# Substitutions in an antibody Fv against the propanediol utilization transcriptional activator

The target is the propanediol utilization transcriptional activator from Enterobacteriaceae.

Target sequence: MISASTLNSELINKIAQDFAQATSLAVVVVNIHGDEISELFNFTPFCQLMRQHPEHSGRCRMSDRCGGLEASKKDQLCIYRCHAGLTDFSIPLVIAGHLVGFVLCGQVRLSNDVELVDILNVDDRWRTIRRWSRRFAMCRRWTIRGLSLRRIC

Starting Fv, with VH and VL each numbered sequentially: VH: EVQLVQSGAEVKKPGSSVKVSCKASGGFSNSNLLSWVRQAPGQGLEWMGGIFISNGETNYAQKFQGRVTITADESTSTAYMELSSLRSEDTAVYYCARINMAGEYDDRNPASWGQGTLVTVSS VL: NFMLTQPHSVSESPGKTVTISCTRSSGSIGSFYIYWYQQRPGSAPTTVIYRNDKRFSGVPDRFSGSIDSSSNSASLTISGLKTEDEADYYCQSFDIDPPSMVFGGGTKLTVL

Folding the sequences together gives this model.
Amino acid sequence: MISASTLNSELINKIAQDFAQATSLAVVVVNIHGDEISELFNFTPFCQLMRQHPEHSGRCRMSDRCGGLEASKKDQLCIYRCHAGLTDFSIPLVIAGHLVGFVLCGQVRLSNDVELVDILNVDDRWRTIRRWSRRFAMCRRWTIRGLSLRRIC
Amino acid sequence: EVQLVQSGAEVKKPGSSVKVSCKASGGFSNSNLLSWVRQAPGQGLEWMGGIFISNGETNYAQKFQGRVTITADESTSTAYMELSSLRSEDTAVYYCARINMAGEYDDRNPASWGQGTLVTVSS
Amino acid sequence: NFMLTQPHSVSESPGKTVTISCTRSSGSIGSFYIYWYQQRPGSAPTTVIYRNDKRFSGVPDRFSGSIDSSSNSASLTISGLKTEDEADYYCQSFDIDPPSMVFGGGTKLTVL
């Protein structure tokens, strides 16, 4: 018999992969605690290098957790800004009637002036460092008009 | 544990190209940065470039821009580095190195190295 | 772009403690994690320290890593020095524009 954790991992990776393919955005699935439970799909070098920054790495995880919790409170998709100023969205992942976690999607620069949930105070002190500011500017621009919730069920 | 196994030593003439392979026995994780690093005789480690497995983006050191091409084939878990217009100064051991970019999300196998591939360019 | 500067060589007697420095030329040493690699003669590099101060599996407790913001440097410290510690040691960090690995020049450790 396949263990519940093994089966969930294969299914969760498939969900993440399908979302990434459909949206062409960065995707990861996290559990209700914000721990990653899928592989990373389409992750940008900016966000991967943030994970190599001692001060910001923990804030990436906290932003993901808070984004998921906010979507859970709203019982719907939540569009939020991570601590580094990129735009992500969070979709509750419900399997067999149980909240498993959240599909986190995005890592894009917002091109239009739309009010978003700031999950944590945006910490843009990294912008004072020229090389980080240039790399941030290379992240994909995105306009919130056609954002659609992809239902998983 | 992930092991990186590289292709064998090569002897090349000036002006030709070399393509070195690096196979990950456990496969690549999407959180991996796969880099190529060379070491000329008696010299230090020199980063040539790398590929982010998650999105396929490549980046090259300015010194090698235009001469180096890095690719990865996820179906075979193999990365490649091709260096063209070889010169005698390109005689070196070429290493692939895998860095797990997950940081505190995943501490398993944070960095590993291939055994190296000697490329000798003789005039 | 920044450089990581290491002393070209260090030497010390068995049983003693040696510290190998890795100084960042511009920007903060704390901007990216520091990795340390050991390379014995004729061999590929192997990982000793990752993410500033964490020992890789199988690395003895006498190896430790640290960061010093005031000198803008990282250090690899080897206590209880043994003759098998004789090797070249490299520090490594990252840069983001372009995304890259940055290596120190390497330090030859001689155990006398």
């Amino acid at each position: 018999m396949i263990s519940a954790s093994t089966l969930n991992s294969e299914l969760i990776n498939k969900i993440a992969q399908d979302f990434a393919q459909a949206t062409s955005l960065a995707v990861v699935v996290v559990n209700i605690h914000g721990d990653e439970i899928s592989e990373l799909f389409n992750f940008t070098p900016f966000c991967q290098l943030m994970r190599q920054h001692p001060e910001h790495s923990g804030r990436c995880r906290m932003s993901d957790r808070c984004g998921g919790l906010e979507a859970s409170k709203k019982d719907q998709l939540c569009i939020y800004r991570c601590h580094a100023g990129l735009t992500d969205f969070s979709i509750p992942l419900v399997i067999a009637g149980h909240l498993v976690g959240f599909v986190l999607c995005g890592q894009v620069r917002l091109s239009n002036d739309v009010e978003l949930v700031d999950i944590l105070n945006v910490d843009d002190r990294w912008r004072t460092i020229r090389r980080w500011s240039r790399r941030f500017a290379m992240c994909r621009r995105w306009t919130i008009r056609g954002l659609s919730l992809r239902r998983i069920c | 544990e992930v092991q990186l196994v590289q292709s064998g030593a090569e002897v090349k003439k000036p002006g030709s190209s070399v393509k070195v392979s690096c196979k990950a026995s456990g496969g690549f994780s999407n959180s991996n940065l796969l880099s190529w690093v060379r070491q000329a005789p008696g010299q230090g480690l020199e980063w040539m470039g790398g590929i982010f497995i998650s999105n396929g983006e490549t980046n090259y050191a300015q010194k090698f821009q235009g001469r180096v091409t890095i690719t990865a084939d996820e179906s075979t878990s193999t990365a490649y580095m091709e260096l063209s217009s070889l010169r005698s100064e390109d005689t070196a051991v070429y290493y692939c190195a895998r860095i797990n970019m997950a940081g505190e999300y995943d501490d398993r196998n944070p960095a590993s190295w291939g055994q190296g591939t000697l490329v000798t360019v003789s005039s | 772009n920044f450089m990581l500067t290491q002393p070209h060589s260090v030497s010390e007697s068995p049983g003693k403690t040696v510290t190998i420095s890795c100084t960042r030329s511009s920007g903060s040493i704390g901007s990216f994690y520091i990795y340390w690699y050991q390379q014995r003669p004729g061999s590929a590099p192997t990982t000793v320290i990752y993410r500033n101060d964490k020992r890789f599996s199988g690395v003895p407790d006498r190896f430790s890593g640290s960061i010093d913001s005031s000198s803008n440097s990282a250090s690899l410290t080897i206590s209880g020095l043994k003759t098998e510690d004789e090797a070249d040691y490299y520090c490594q960090s990252f840069d983001i524009d372009p995304p890259s690995m940055v290596f120190g020049g390497g330090t030859k450790l001689t155990v006398l």

All structures and binding effects here are model predictions, so experiments might show something different.

## Round 1: VL G30->P

VL G30, in CDR-L1, only grazes target H53 and P54. Compared with the starting design, the proline variant ranks higher for predicted binding and becomes the incumbent.

The proline rests against target H53, and VL F32 and Y33 now contact that histidine too. Glycine is flexible whereas proline restricts the backbone, so the substitution may hold the loop in a shape that presents both aromatic rings to the target.

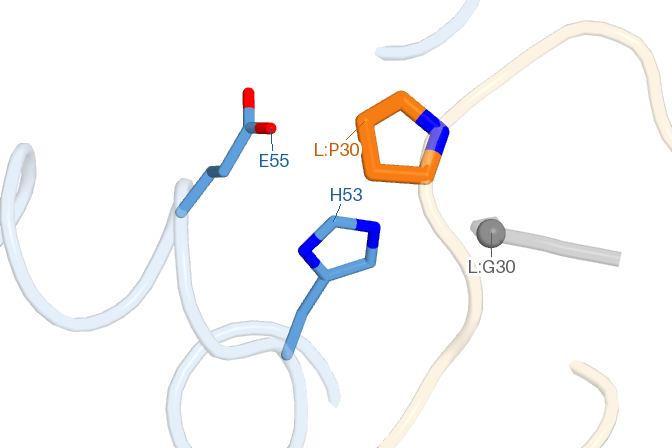
VL G30->P beside target H53 and E55, with the old side chain in gray, the new one in orange and target residues in blue. Only one of the repeated predictions is pictured each time, with dashes for its possible hydrogen bonds; only those that persist from model to model count as bonds in the text.

## Round 2: VH E57->V + VH M101->K

VH E57, in CDR-H2, lies against target P45, while VH M101, in CDR-H3, nestles among target Q48, L49 and Q52. With both substitutions in place, the Fv is predicted to bind far worse, and the incumbent stays.

The variant cannot be placed on the target with confidence, so its contacts are unknown. Burying a lysine charge where methionine fits could be costly, but this round cannot separate that from losing the glutamate.

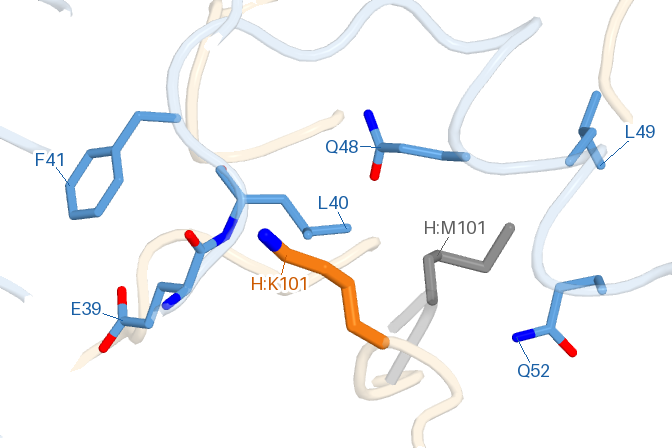
VH M101->K, overlaid on the incumbent's pose, with target Q48, L49, Q52 and the E39 to F41 stretch.

## Round 3: VL P30->K

VL P30 sits against target H53. Carrying lysine there, the Fv is expected to attach less firmly, so proline is kept.

The lysine only skims target H53 and P54, and VL F32 and Y33 lose their packing against the histidine. Hydrogen bonds appear from VH N30 to target L40 and from VL D97 to target R131, but apparently do not compensate. This fits the idea that proline works through loop shape.

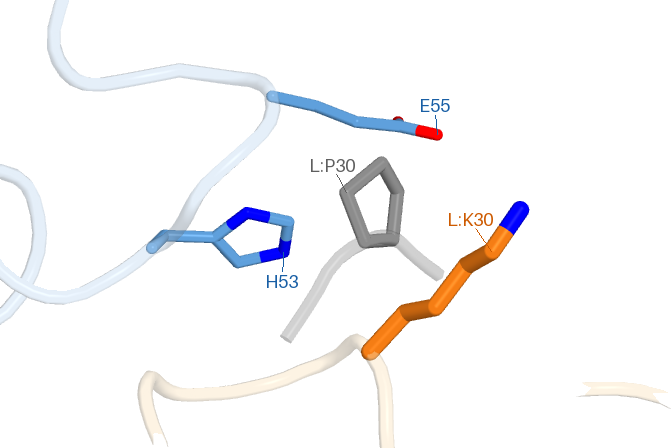
VL P30->K beside target H53 and E55.

## Round 4: VL I29->V

VL I29, in CDR-L1, has only marginal contact with target I129. Shortening it to valine is expected to leave affinity about the same, and the substitution is not adopted.

Valine makes no consistent contact with the target. Elsewhere, VH Y105 gains hydrogen bonds to target D64 and the C60 backbone, without a clear benefit. VL position 29 is probably too peripheral for this small trim to matter.

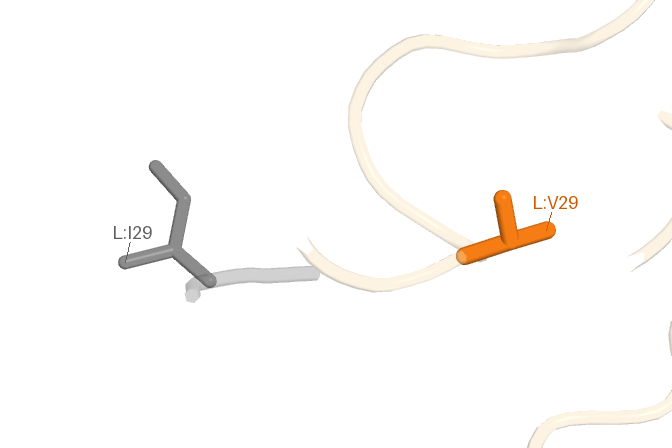
VL I29->V, with the incumbent overlaid on the variant's pose and no target residue near enough to draw.

## Round 5: VH M101->D

VH M101 contacts Q48, L49 and Q52 on a target helix. With aspartate in its place, the Fv's predicted grip is far worse, and methionine stays.

No reliable bound arrangement emerges, but this time a single substitution is responsible. Aspartate is short and costly to strip of water, so it probably cannot replace a long, nonpolar side chain lying against leucine and the carbon portions of the glutamines.

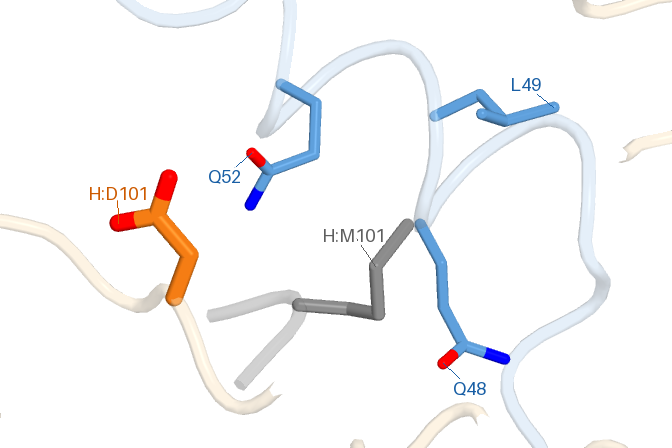
VH M101->D, overlaid on the incumbent's pose, with target Q48, L49 and Q52.

## Round 6: VL P99->G

VL P99, in CDR-L3, touches target L49. Glycine leaves the Fv a roughly equal binder in the prediction, so the incumbent stands.

The glycine has no lasting target contact. Meanwhile, VH S29 hydrogen-bonds to target E39, VH N30 leans on the same residue, and VH N55 meets target N42. These gains may offset the loss, or the proline may contribute little.

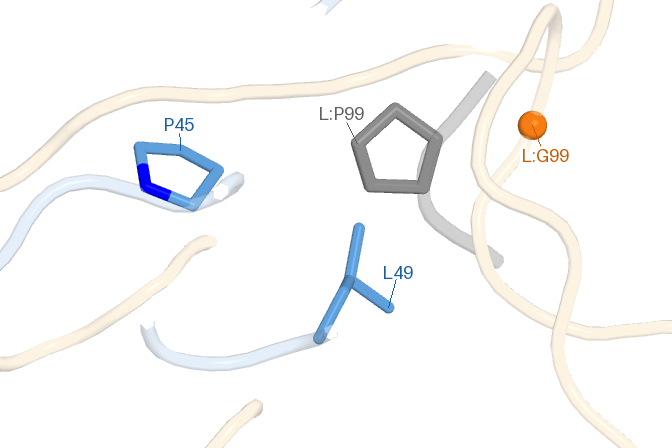
VL P99->G near target P45 and L49.

## Round 7: VH Y105->L

VH Y105, in CDR-H3, rests on target R61. Benchmarked against the incumbent, the leucine variant ranks about equally for computed binding and is not carried forward.

Leucine merely brushes target D35 and R61. The tyrosine's ring and hydroxyl therefore seem to add little in this version of the interface.

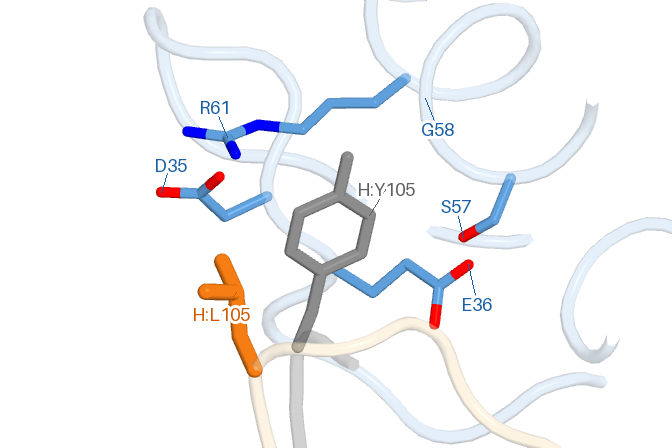
VH Y105->L with target D35, E36, S57, G58 and R61.

## Round 8: VH S31->W

VH S31, in CDR-H1, sits against target L40. With tryptophan in place, the model suggests worse binding, and serine is retained.

Tryptophan reaches target E36, L40 and R51, while VH N30 gains contact with target L40 and VH N55 with target N42. These added contacts do not explain the decline. The bulky ring may be awkward to accommodate or may shield polar groups from water.

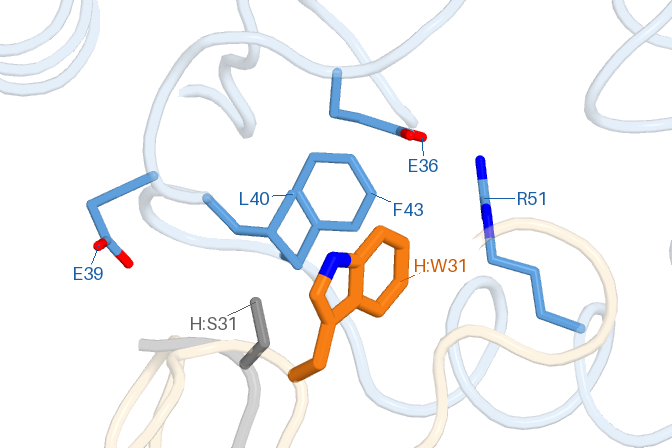
VH S31->W among target E36, E39, L40, F43 and R51.

## Round 9: VH F52->E

VH F52, in CDR-H2, covers target P45 and Q48. Carrying glutamate instead, the Fv is predicted to hold on less firmly, so the incumbent is unchanged.

The glutamate still touches target P45 and hydrogen-bonds to Q48. Further hydrogen bonds link VH N55 to the target F43 backbone and the VH G103 backbone to target E36. Aromatic rings pack well against proline, and the polar gains probably do not repay that loss.

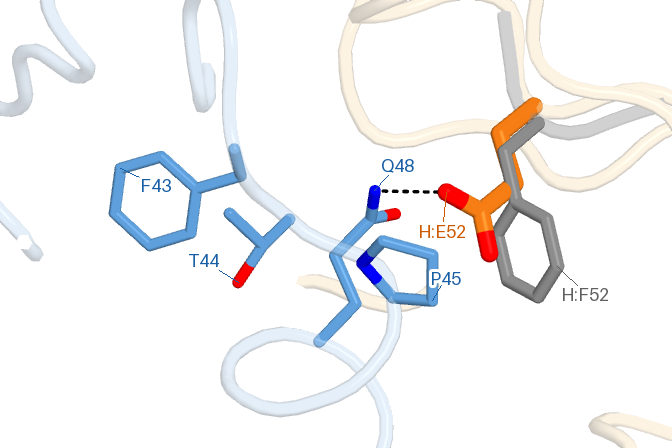
VH F52->E with target F43, T44, P45 and Q48.

## Round 10: VL Y33->E

VL Y33, in CDR-L1, lies across target Q52, H53 and P54, and its backbone hydrogen-bonds to that of Q52. Glutamate here is expected to lower affinity sharply and is discarded.

There is no trustworthy pose to inspect. Glutamate could in principle keep the backbone bond, so the likelier problem is exchanging a broad aromatic surface for a charge.

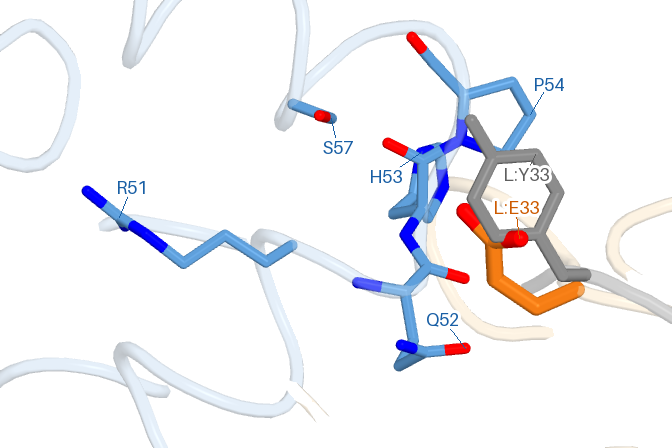
VL Y33->E, overlaid on the incumbent's pose, with target R51, Q52, H53, P54 and S57.

## Round 11: VL P30->H

VL P30 contacts target H53 in the incumbent. With histidine there, the modelled Fv grips the target less well, and proline remains.

The new side chain makes only glancing contact with target H53 and P54, and VL F32 and Y33 again lose their hold on target H53. Glycine, lysine and histidine all lack that packing, which points to proline's backbone constraint as the useful feature.

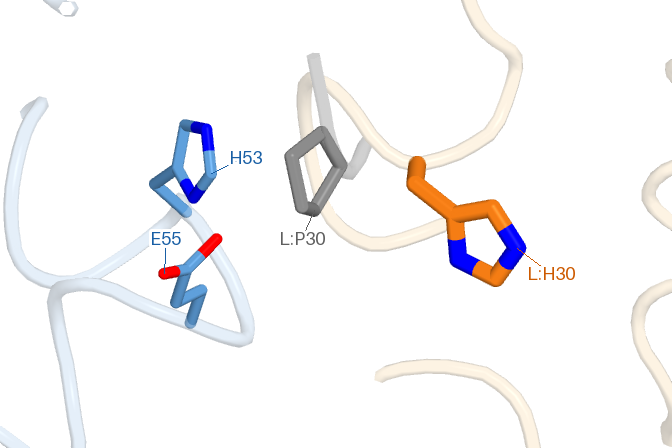
VL P30->H beside target H53 and E55.

## Round 12: VH M101->D + VL F32->Q

VH M101 meets target Q48, L49 and Q52, while VL F32, in CDR-L1, fits among target L49, M50, Q52, H53 and W132. The pair leaves the Fv a much weaker predicted binder and is dropped.

The model finds no convincing placement. Glutamine would plausibly suit this largely hydrophobic site poorly, but VH M101->D already causes a large loss alone, so the cost of the VL substitution is unknown.

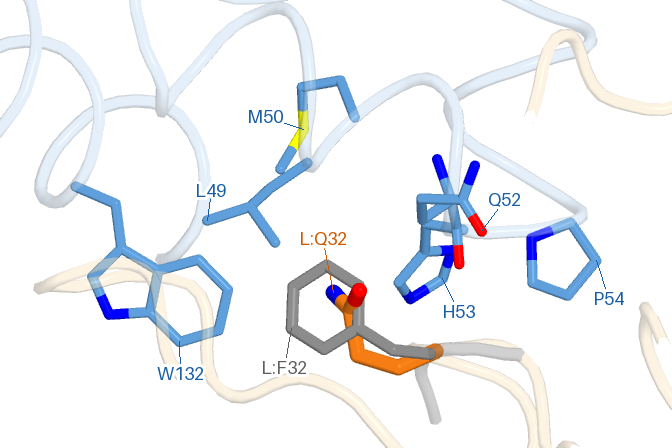
VL F32->Q, overlaid on the incumbent's pose, with target L49, M50, Q52, H53, P54 and W132.

## Round 13: VL D97->F

VL D97, in CDR-L3, forms a salt bridge with target R135 and touches F136. Set against the incumbent, the phenylalanine variant ranks higher for predicted binding and takes its place.

The ring settles against target W132, R135 and F136. Elsewhere, VH E57 gains a salt bridge to target R140, VH N55 meets target N42, and the VH G103 backbone hydrogen-bonds to target E36. Exposed salt bridges are often worth little, so packing against this aromatic patch is plausibly the better trade.

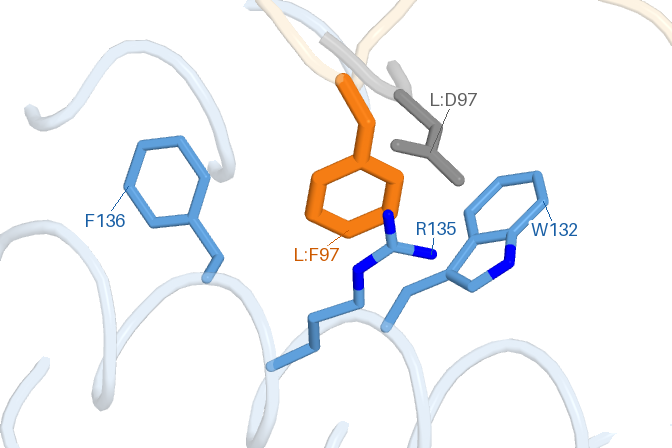
VL D97->F with target W132, R135 and F136.

## Round 14: VH S29->D + VL I96->V

VH S29, in CDR-H1, grazes target E39, and VL I96, in CDR-L3, tucks against target F46, L49 and W132. With both substitutions, the Fv is computed to bind worse, so neither is kept.

The aspartate presses a negative charge against target E39, while valine keeps target L49 and W132 but loses F46. The bridge from VH E57 to target R140 also disappears, as does VL F32's contact with target W132. Repulsion, reduced packing or both could be responsible.

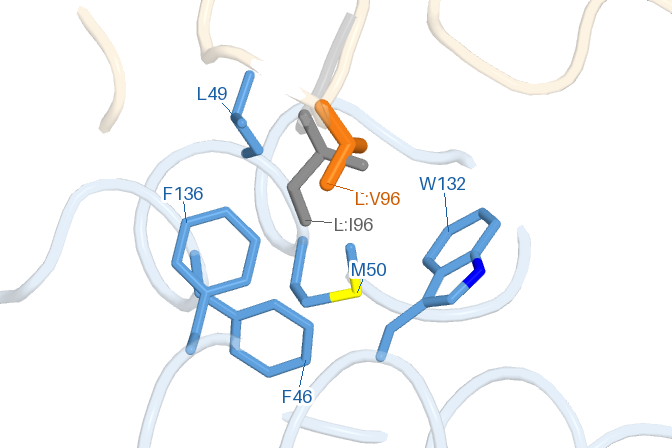
VL I96->V among target F46, L49, M50, W132 and F136.

## Round 15: VL I96->T

VL I96 occupies the patch formed by target F46, L49 and W132. Carrying threonine, the Fv is predicted to attach less firmly, and isoleucine stays.

Threonine retains only target W132, and VH E57 again loses its bridge to target R140. A smaller side chain bearing a hydroxyl probably fills this nonpolar site poorly.

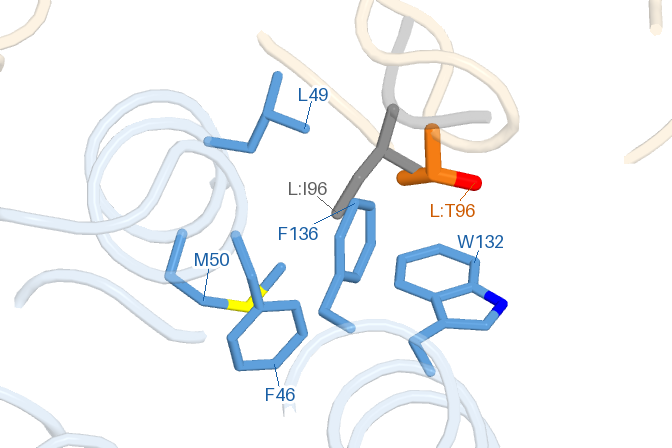
VL I96->T among target F46, L49, M50, W132 and F136.

## Round 16: VH E104->S + VL P99->L

VH E104, in CDR-H3, scarcely reaches target S57, while VL P99 now contacts target P45, L49, F136 and R140. Together the substitutions are expected to raise affinity, and this variant becomes the incumbent.

The serine hydrogen-bonds with target E36, and the leucine lies against target P45 and L49. VH A102 now meets target L40, and VH Y105 hydrogen-bonds to target N13 and E36. In exchange, VH E57 loses target R140, and VL F97 leaves target W132 and R135. A better-seated CDR-H3 and a good hydrophobic fit for leucine may both help, but neither is tested alone.

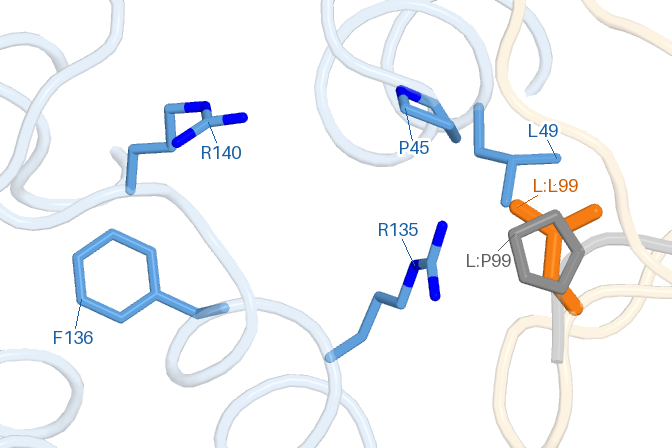
VL P99->L with target P45, L49, R135, F136 and R140.

## The resulting design

The best design carries VH E104->S + VL G30->P + VL D97->F + VL P99->L. Its predicted binding is far better than the starting Fv's, and its interface is modelled with confidence.

Final sequence: VH: EVQLVQSGAEVKKPGSSVKVSCKASGGFSNSNLLSWVRQAPGQGLEWMGGIFISNGETNYAQKFQGRVTITADESTSTAYMELSSLRSEDTAVYYCARINMAGSYDDRNPASWGQGTLVTVSS VL: NFMLTQPHSVSESPGKTVTISCTRSSGSIPSFYIYWYQQRPGSAPTTVIYRNDKRFSGVPDRFSGSIDSSSNSASLTISGLKTEDEADYYCQSFDIFPLSMVFGGGTKLTVL

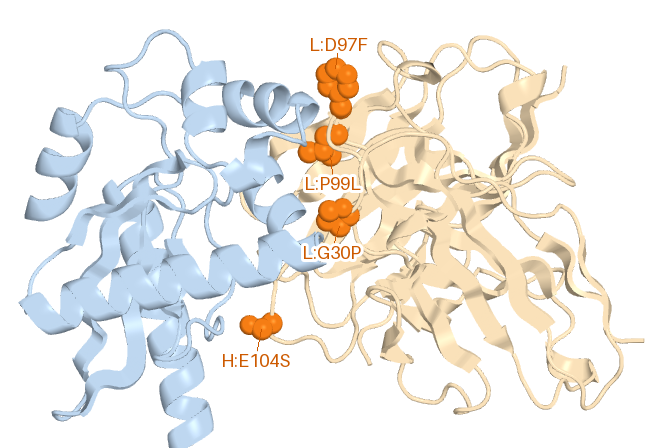
The final complex, with the target in pale blue, the Fv in pale orange and side chains that differ from the start as orange spheres.

## What this target wants from a binder

The predictions favor nonpolar and aromatic coverage of the target's largely helical P45 to P54 stretch and nearby W132. The best-supported choices are methionine at VH 101, phenylalanine at VH 52, tyrosine at VL 33 and isoleucine at VL 96. Proline at VL 30 appears to set VL F32 and Y33 against target H53. Phenylalanine is preferred to aspartate at VL 97, although its partner shifts to target R134 in the final model.

Along the target's E36 to F43 loop, the favored design makes hydrogen bonds through small polar residues, including VH N30, S31, S54, N55 and S104. That last serine is supported only together with VL L99.

The predictions argue against acidic replacements for VH F52, VH M101 or VL Y33, tryptophan's bulk at VH 31, a smaller polar residue at VL 96, and giving up VL P30.